# Fitting a nanobody to a TauD/TfdA-like protein

A surface that mixes oily side chains, acidic groups and backbone amides asks a binder to cover the nonpolar parts while leaving the polar ones with partners. That was the problem at this site, built from loops, strands and a short helical stretch of a TauD/TfdA-like domain-containing protein from Acidimicrobiales.

Target sequence: MTPAAWKITPLGAALGARVEGVDLRSLSDEAWEAVDVLFSEYLVLAFPDQSLTPAQHVAIGEHFGDPFLHPFLTPIPEHPAILEVLKEEHEIGTFGGEHWHCDISFQSPPAAVSLLLGHEIPPIGGDTLFANQFSAYETLSPQLQDLLEGLQAEHCYPNMAAAPTTAARHPLVRVHPVSGRKAIFVNSAFVSKIDGLADDESDMLLAMLEKHQTRTEFIIRVGWSPGQVLIWDNRATLHYAMNDYPGHRRRLQRVTAMERP

Starting nanobody (VHH): DVQLVESGGGLVQPGGSLRLSCAASESIAGFFFMAWYRQGPGEQRELVAVIASGGGSKYADSVKGRFTISRDNAKNMVYLLMSNLRPEDTAVYYCNRFQRRPWGQGTQVTVSS

A model of the two together, with the target as the first chain:
Amino acid sequence: MTPAAWKITPLGAALGARVEGVDLRSLSDEAWEAVDVLFSEYLVLAFPDQSLTPAQHVAIGEHFGDPFLHPFLTPIPEHPAILEVLKEEHEIGTFGGEHWHCDISFQSPPAAVSLLLGHEIPPIGGDTLFANQFSAYETLSPQLQDLLEGLQAEHCYPNMAAAPTTAARHPLVRVHPVSGRKAIFVNSAFVSKIDGLADDESDMLLAMLEKHQTRTEFIIRVGWSPGQVLIWDNRATLHYAMNDYPGHRRRLQRVTAMERP
Amino acid sequence: DVQLVESGGGLVQPGGSLRLSCAASESIAGFFFMAWYRQGPGEQRELVAVIASGGGSKYADSVKGRFTISRDNAKNMVYLLMSNLRPEDTAVYYCNRFQRRPWGQGTQVTVSS
Repeated sequence: MTPAAWKITPLGAALGARVEGVDLRSLSDEAWEAVDVLFSEYLVLAFPDQSLTPAQHVAIGEHFGDPFLHPFLTPIPEHPAILEVLKEEHEIGTFGGEHWHCDISFQSPPAAVSLLLGHEIPPIGGDTLFANQFSAYETLSPQLQDLLEGLQAEHCYPNMAAAPTTAARHPLVRVHPVSGRKAIFVNSAFVSKIDGLADDESDMLLAMLEKHQTRTEFIIRVGWSPGQVLIWDNRATLHYAMNDYPGHRRRLQRVTAMERP
Repeated sequence: DVQLVESGGGLVQPGGSLRLSCAASESIAGFFFMAWYRQGPGEQRELVAVIASGGGSKYADSVKGRFTISRDNAKNMVYLLMSNLRPEDTAVYYCNRFQRRPWGQGTQVTVSS
């Protein structure tokens, strides 16, 4: 049951809701159950006006899964689970999020939830787009749905130290562990090849999927404010960070929670 | 879709330096990884260096401390600065969007002993 003090505002037809009147620092077990119900329905939740310490940010992420420690990117001091997403005023294209992707699909199990906290936000621009992957699956023809359900892809992350390259195999279609709905689970950041297809067949299918997964009907655009926490489901969404705020600093911090076995 | 053109290779003496360049036909700002690979005669293509969009980089043990990868998203360029070159660094060097087709023609680096 959603607490009466909470104001729930859908962000658009495709997915997403803003949840106002919530202090993420002090949720009861019942309030967390309400958050989980909303999250399952909307896939992306925006919580404005939060005042979180780094430790509180990590603790909130632990509700959704074990914190991911990125093998490649440098975390903020004293908090290995927090990555800073920073673009300085003078930079043009160093942000790196201008690409449809989901987080940490190169792990088994993969990332469940990402939690992004806005610290310094441009007055205009820097929105995050999300694309609903349940809708992407559900709108495919039945024959193409059947084809995809029989396929797996390799998701890779380069680990060049003494450890082996991190990689995981996942089906192109995942059944969401909470809702039972099916989502397309492909992204061009980490997916290298579809198993069992010739190289050119794999390339063509991945290109078709990338175009389909990001059709305008599946997309919302989410604006930022300082203190806003955005929580999203990596199993059922792709996201894209707009780079349209020249001359303005943008600083956020991210925690990623991995699926529990 | 994205075309990648490598340049800057050549013949160099052991201990010398080269700077390889990779020009992309489209914006690379949204590419999560950019990488350099190399392929010696009769060998498989080997990952040499990778740089993430946020600037973190990783290197193969054989080149660590001698090679530096960088990217300039504003210019759609990726670079590999190679120093203290050895004969075993002789190879065709390729720039790539990490494990995705297509591959460019590469640029030949020859380190003569």

All structures and outcomes here were computed, and none was tested by experiment. Residues are numbered sequentially along each chain, without an antibody numbering scheme. Each mutant was compared with the baseline, the best design up to that point, and every mutation was in the binder.

## S57T

S57 in CDR2 had no steady contact with the target. Changing it to threonine left computed binding about level. T57 only grazed target F95, so the added methyl group probably buried little surface. Serine stayed.

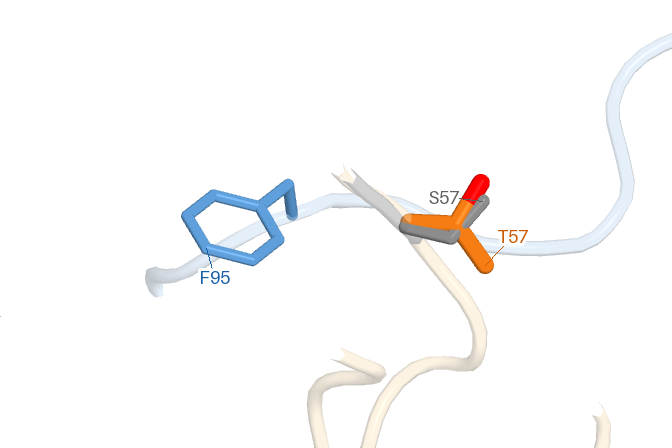
S57T near target F95, with the old binder superposed on the new pose; the old side chain is gray, the new one orange and the target's residues blue. Here and below, any dashes link polar atoms that lie close in one sampled model; the discussion ignores those that don't recur across predictions.

## A29S

The next mutant put a hydroxyl on A29, a CDR1 residue with no consistent target partner. Computed binding was essentially unchanged. Serine found no partner either, and alanine was retained.

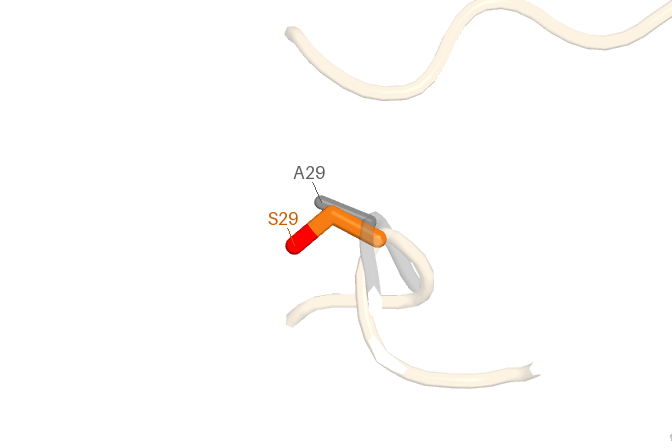
A29S, with the old binder superposed on the new pose and no target residue near enough to draw.

## Y59R

Y59 in CDR2, which brushed target M160, was replaced by arginine. The mutation was computed to be neutral. R59 made the same marginal contact and formed no salt bridge, so the baseline stood.

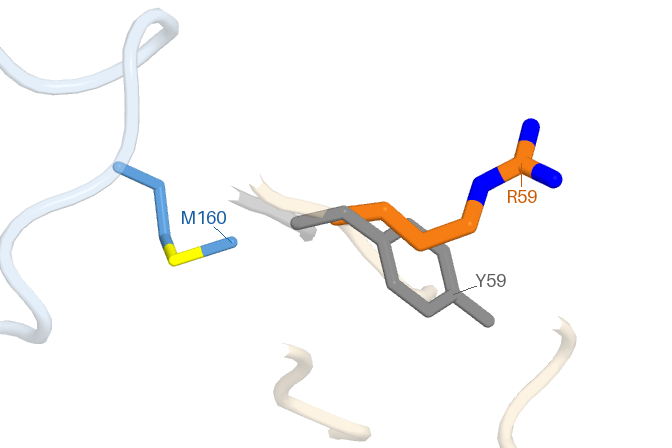
Y59R beside target M160.

## R101H

R101 in CDR3 lay against target D199 and D203 and formed salt bridges with both. With histidine in its place, computed binding held steady. H101 kept only a faint contact with D203, but binder R100 gained a hydrogen bond to the backbone of target S192, which may have offset the lost charge pairs. Arginine remained.

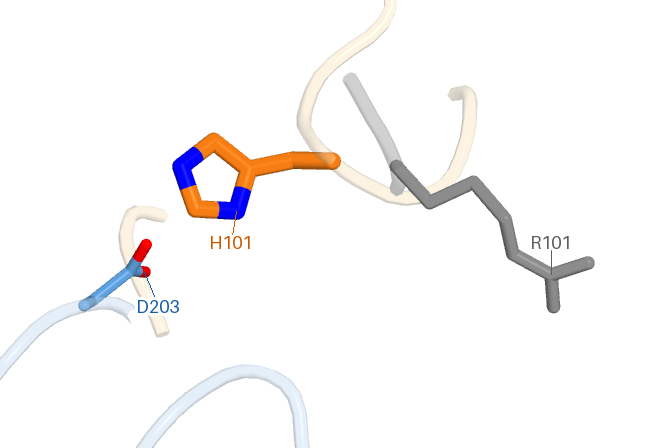
R101H near target D203, with the old binder superposed on the new pose.

## Y59H

Histidine was tried next in place of Y59, at the fringe of target M160. Computed binding hardly moved. The smaller ring also just reached M160. Since tyrosine, arginine and histidine fared alike, this side chain seemed peripheral, and tyrosine was kept.

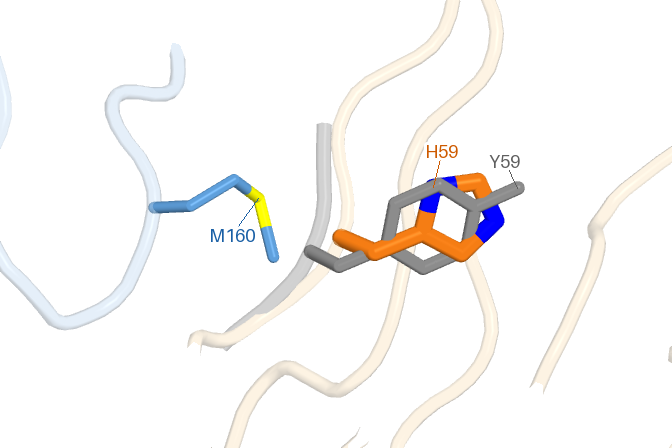
Y59H beside target M160.

## I51L

I51 in CDR2, which made no steady target contact, was exchanged for its isomer leucine. Computed binding went up, and this mutant became the baseline. L51 had no steady contact either, so the contacts did not explain the gain. Moving the side-chain branch away from the backbone may have changed how CDR2 settled.

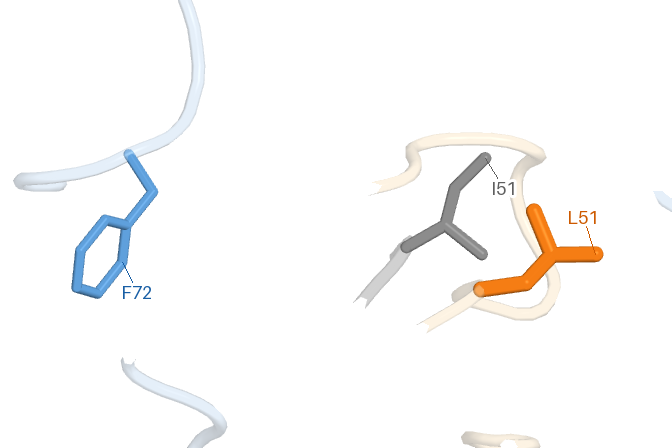
I51L, with target F72 shown.

## K58L

K58 in CDR2 rested against target F72 and M160. Substituting leucine made no real difference to computed binding. L58 lay against P158 and M160 instead, apparently trading one nonpolar contact for another, and lysine's charge seemed dispensable. The mutation was not carried forward.

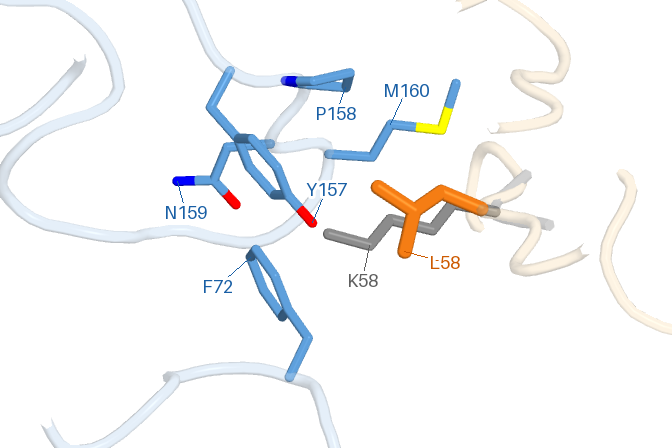
K58L among target F72, Y157, P158, N159 and M160.

## K58Q

The same lysine, on target F72 and M160, was then changed to glutamine. This was computed to be favorable, and Q58 joined L51 in the baseline. Glutamine touched P158 and M160, as leucine had, but also hydrogen-bonded to the backbone of both. Its amide can donate and accept hydrogen bonds, which likely supplied what leucine lacked.

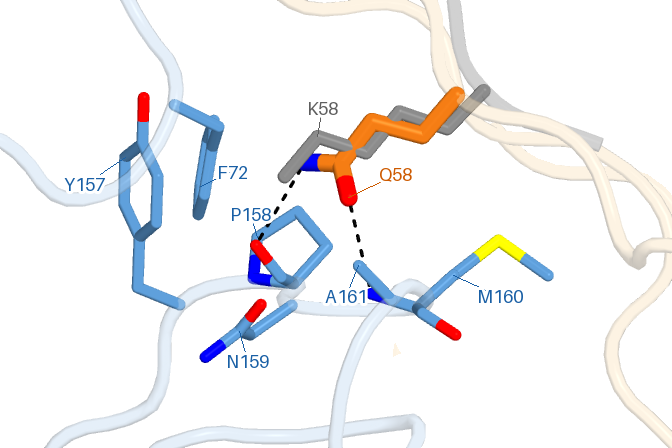
K58Q among target F72 and the stretch from Y157 to A161.

## R101N

In the current baseline, R101 leaned on target D199 and paired with the charges of D199 and D203. Asparagine here sent computed binding down, and the mutant was dropped. The short, neutral N101 scarcely reached either aspartate. Elsewhere, binder G30 lost its backbone hydrogen bond to target H99, binder Q58 its packing on P158, and binder Q99 its hydrogen bond to T165. Histidine had given up the salt bridges without penalty, so this wider loosening was probably part of the cost.

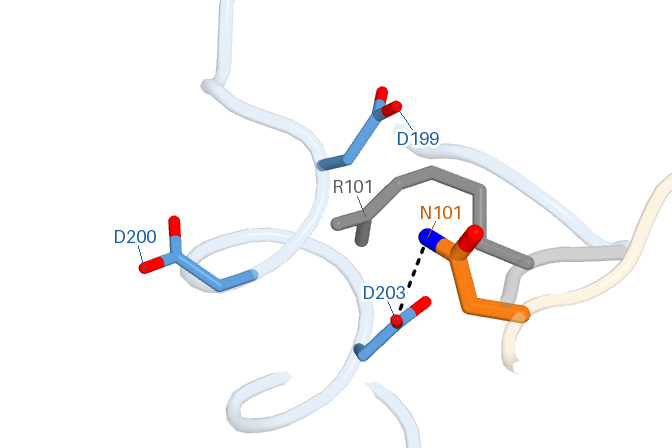
R101N facing target D199, D200 and D203.

## F31V

F31 in CDR1 made only glancing contact with target H99. Shrinking it to valine was computed to be unfavorable, so phenylalanine stayed. V31 had no steady target contact, and the hydrogen bond from binder Q99 to target T165 disappeared. The ring may have supported the binder's loops more than its slight contact suggested.

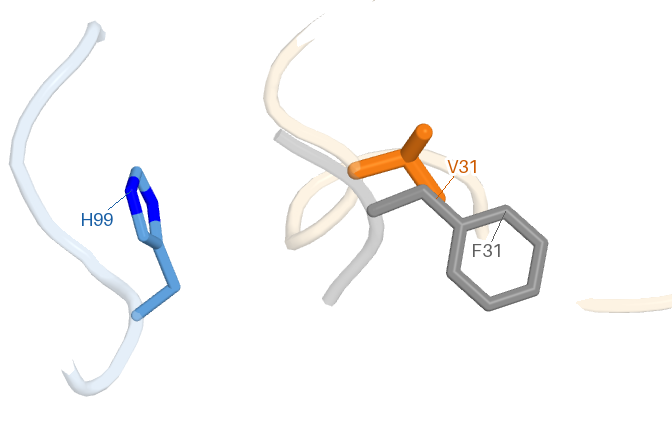
F31V near target H99.

## F98L

F98 in CDR3 lay across target C156, Y157, P158 and T165. When it became leucine, computed binding fell sharply, and the mutant was set aside. L98 kept P158 but otherwise shifted to F190 and S192. Binder G30 and S53 both lost their hydrogen bonds to target H99, and S53 its packing there too. Leucine preserved hydrophobicity, so the flat shape of the phenyl ring probably helped seat the whole binder.

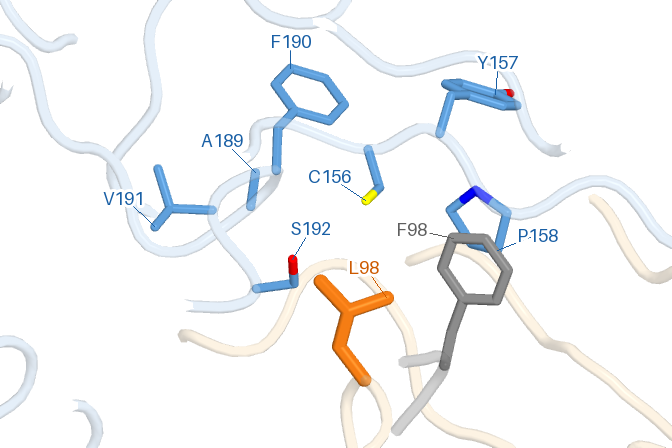
F98L between target C156, Y157 and P158 and the stretch from A189 to S192.

## Q99K

Binder Q99 in CDR3, hydrogen-bonded to target T165, was mutated to lysine. Computed binding rose, and K99 entered the baseline alongside L51 and Q58. It formed a salt bridge with target E154 and rested against C156. Lysine likely suited both neighbors, offering methylene groups to the cysteine and a positive tip to the glutamate.

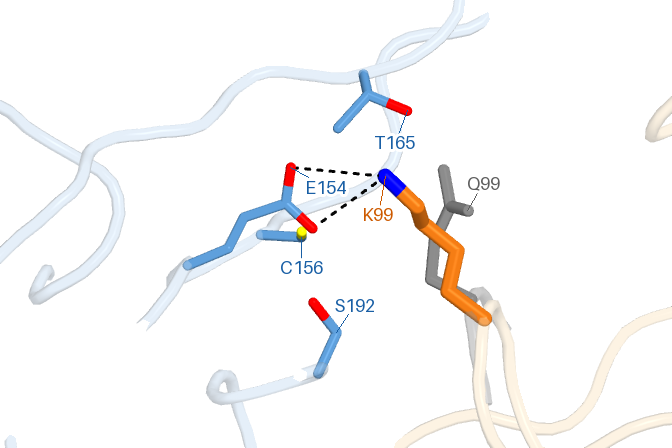
Q99K with target E154, C156, T165 and S192.

## S53K

S53 in CDR2 sat against target H99 and hydrogen-bonded to it. Lysine at this position was computed to be unfavorable and was not kept. K53 stretched along target T94, F95, G96 and E98 and bonded to the E98 backbone, but no longer engaged H99. The broader contact apparently did not repay losing the close fit to the histidine.

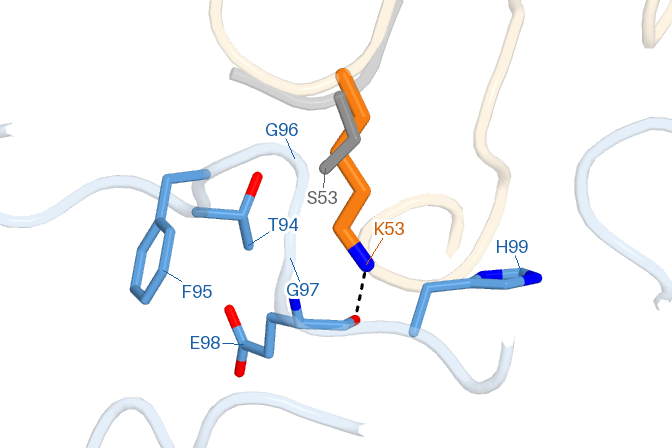
S53K along the target loop from T94 to H99.

## G56I

G56 in CDR2, with no steady target contact, was replaced by isoleucine. Computed binding stayed about where it was. I56 reached target L73, but that hydrophobic contact may have been too small to matter, or offset by losing glycine's backbone freedom. Glycine remained.

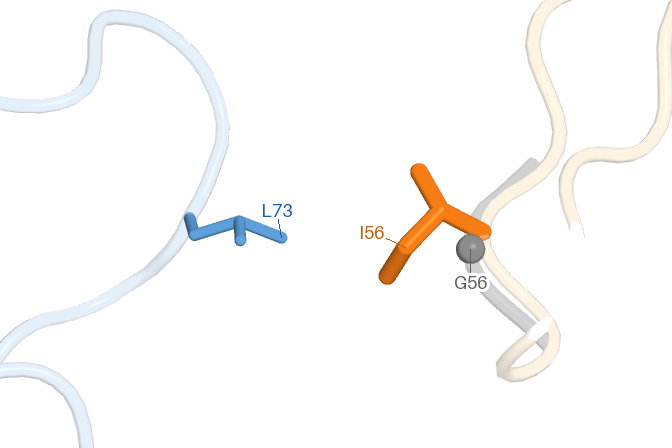
G56I beside target L73.

## S53T

Threonine was then substituted for S53, the hydrogen-bonding partner of target H99. The change was computed to be neutral, and serine stayed. T53 lacked the hydrogen bond but still lay against H99 and added contact with T94. Taken with the lysine result, this suggested that a compact residue next to H99 mattered more than the bond itself.

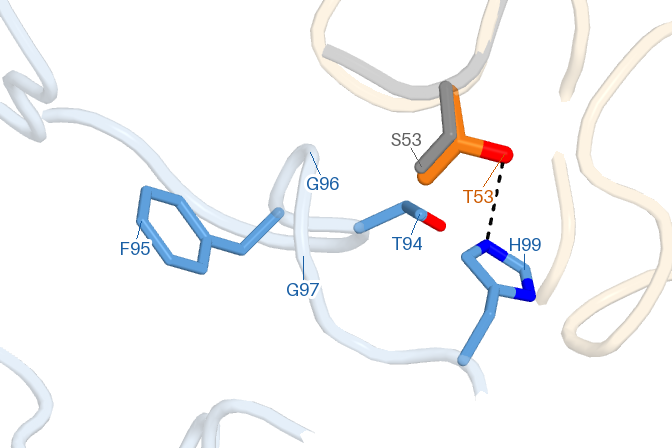
S53T with target T94, F95, G96, G97 and H99.

## F98W

F98, now resting on target C156, Y157 and P158, was enlarged to tryptophan. Computed binding went down steeply, and phenylalanine was retained. W98 touched the same residues, and binder K99 gained contact with target S192. However, binder R100 lost a hydrogen bond to the S188 backbone, and R101 its salt bridge with D203. The larger ring probably displaced the rest of CDR3. With leucine also costly, the position appeared selective for both size and shape.

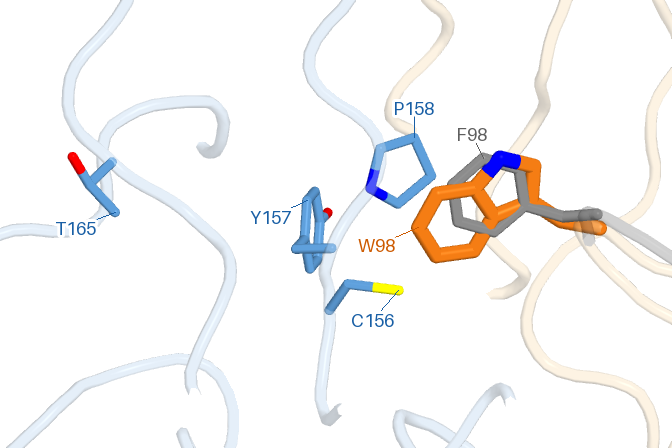
F98W against target C156, Y157, P158 and T165.

## The final design

The best design carried I51L, K58Q and Q99K. Its computed binding was far above that of the starting nanobody, though the predicted interface was only moderately confident.

Final sequence: DVQLVESGGGLVQPGGSLRLSCAASESIAGFFFMAWYRQGPGEQRELVAVLASGGGSQYADSVKGRFTISRDNAKNMVYLLMSNLRPEDTAVYYCNRFKRRPWGQGTQVTVSS

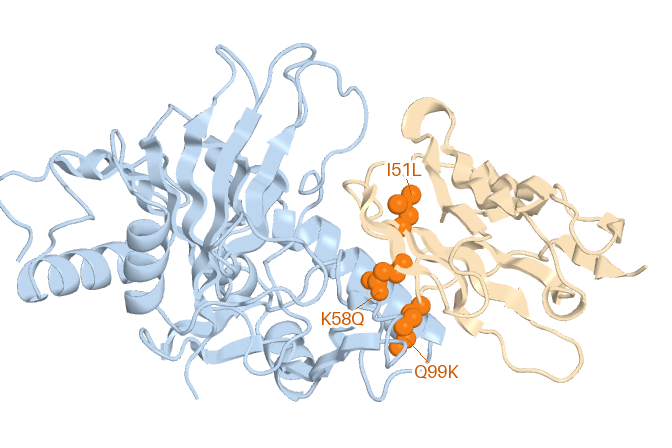
The whole final complex, with the target pale blue, the binder pale orange and side chains that differ from the start as orange spheres.

## What the predictions favored at this site

The modelled interface centered on nonpolar contact. Binder F98 covered target C156, Y157 and P158, while F33 lay on Y157, P158 and F190, and F32 on H99, A189 and F190. Binder V50 and framework L47 met P158 and M160, respectively. Of these positions only 98 was varied, and there the predictions strongly favored phenylalanine over leucine or tryptophan.

Around that center, they favored polar groups with specific partners: glutamine at binder position 58 for the P158 and M160 backbone, lysine at 99 for E154, and a small serine or threonine at 53 beside target H99, which the G30 backbone also bonded. Binder R100 bonded to the S188 and V191 backbone, and R101 met D199 and D203, although histidine was tolerated at 101. Leucine at 51 and phenylalanine at 31 were preferred despite little direct contact.

The changes to avoid, by these predictions, were resizing F98, shrinking F31 to valine, and placing lysine at 53 or asparagine at 101. The substitutions tried at 29, 56, 57 and 59 offered no computed gain.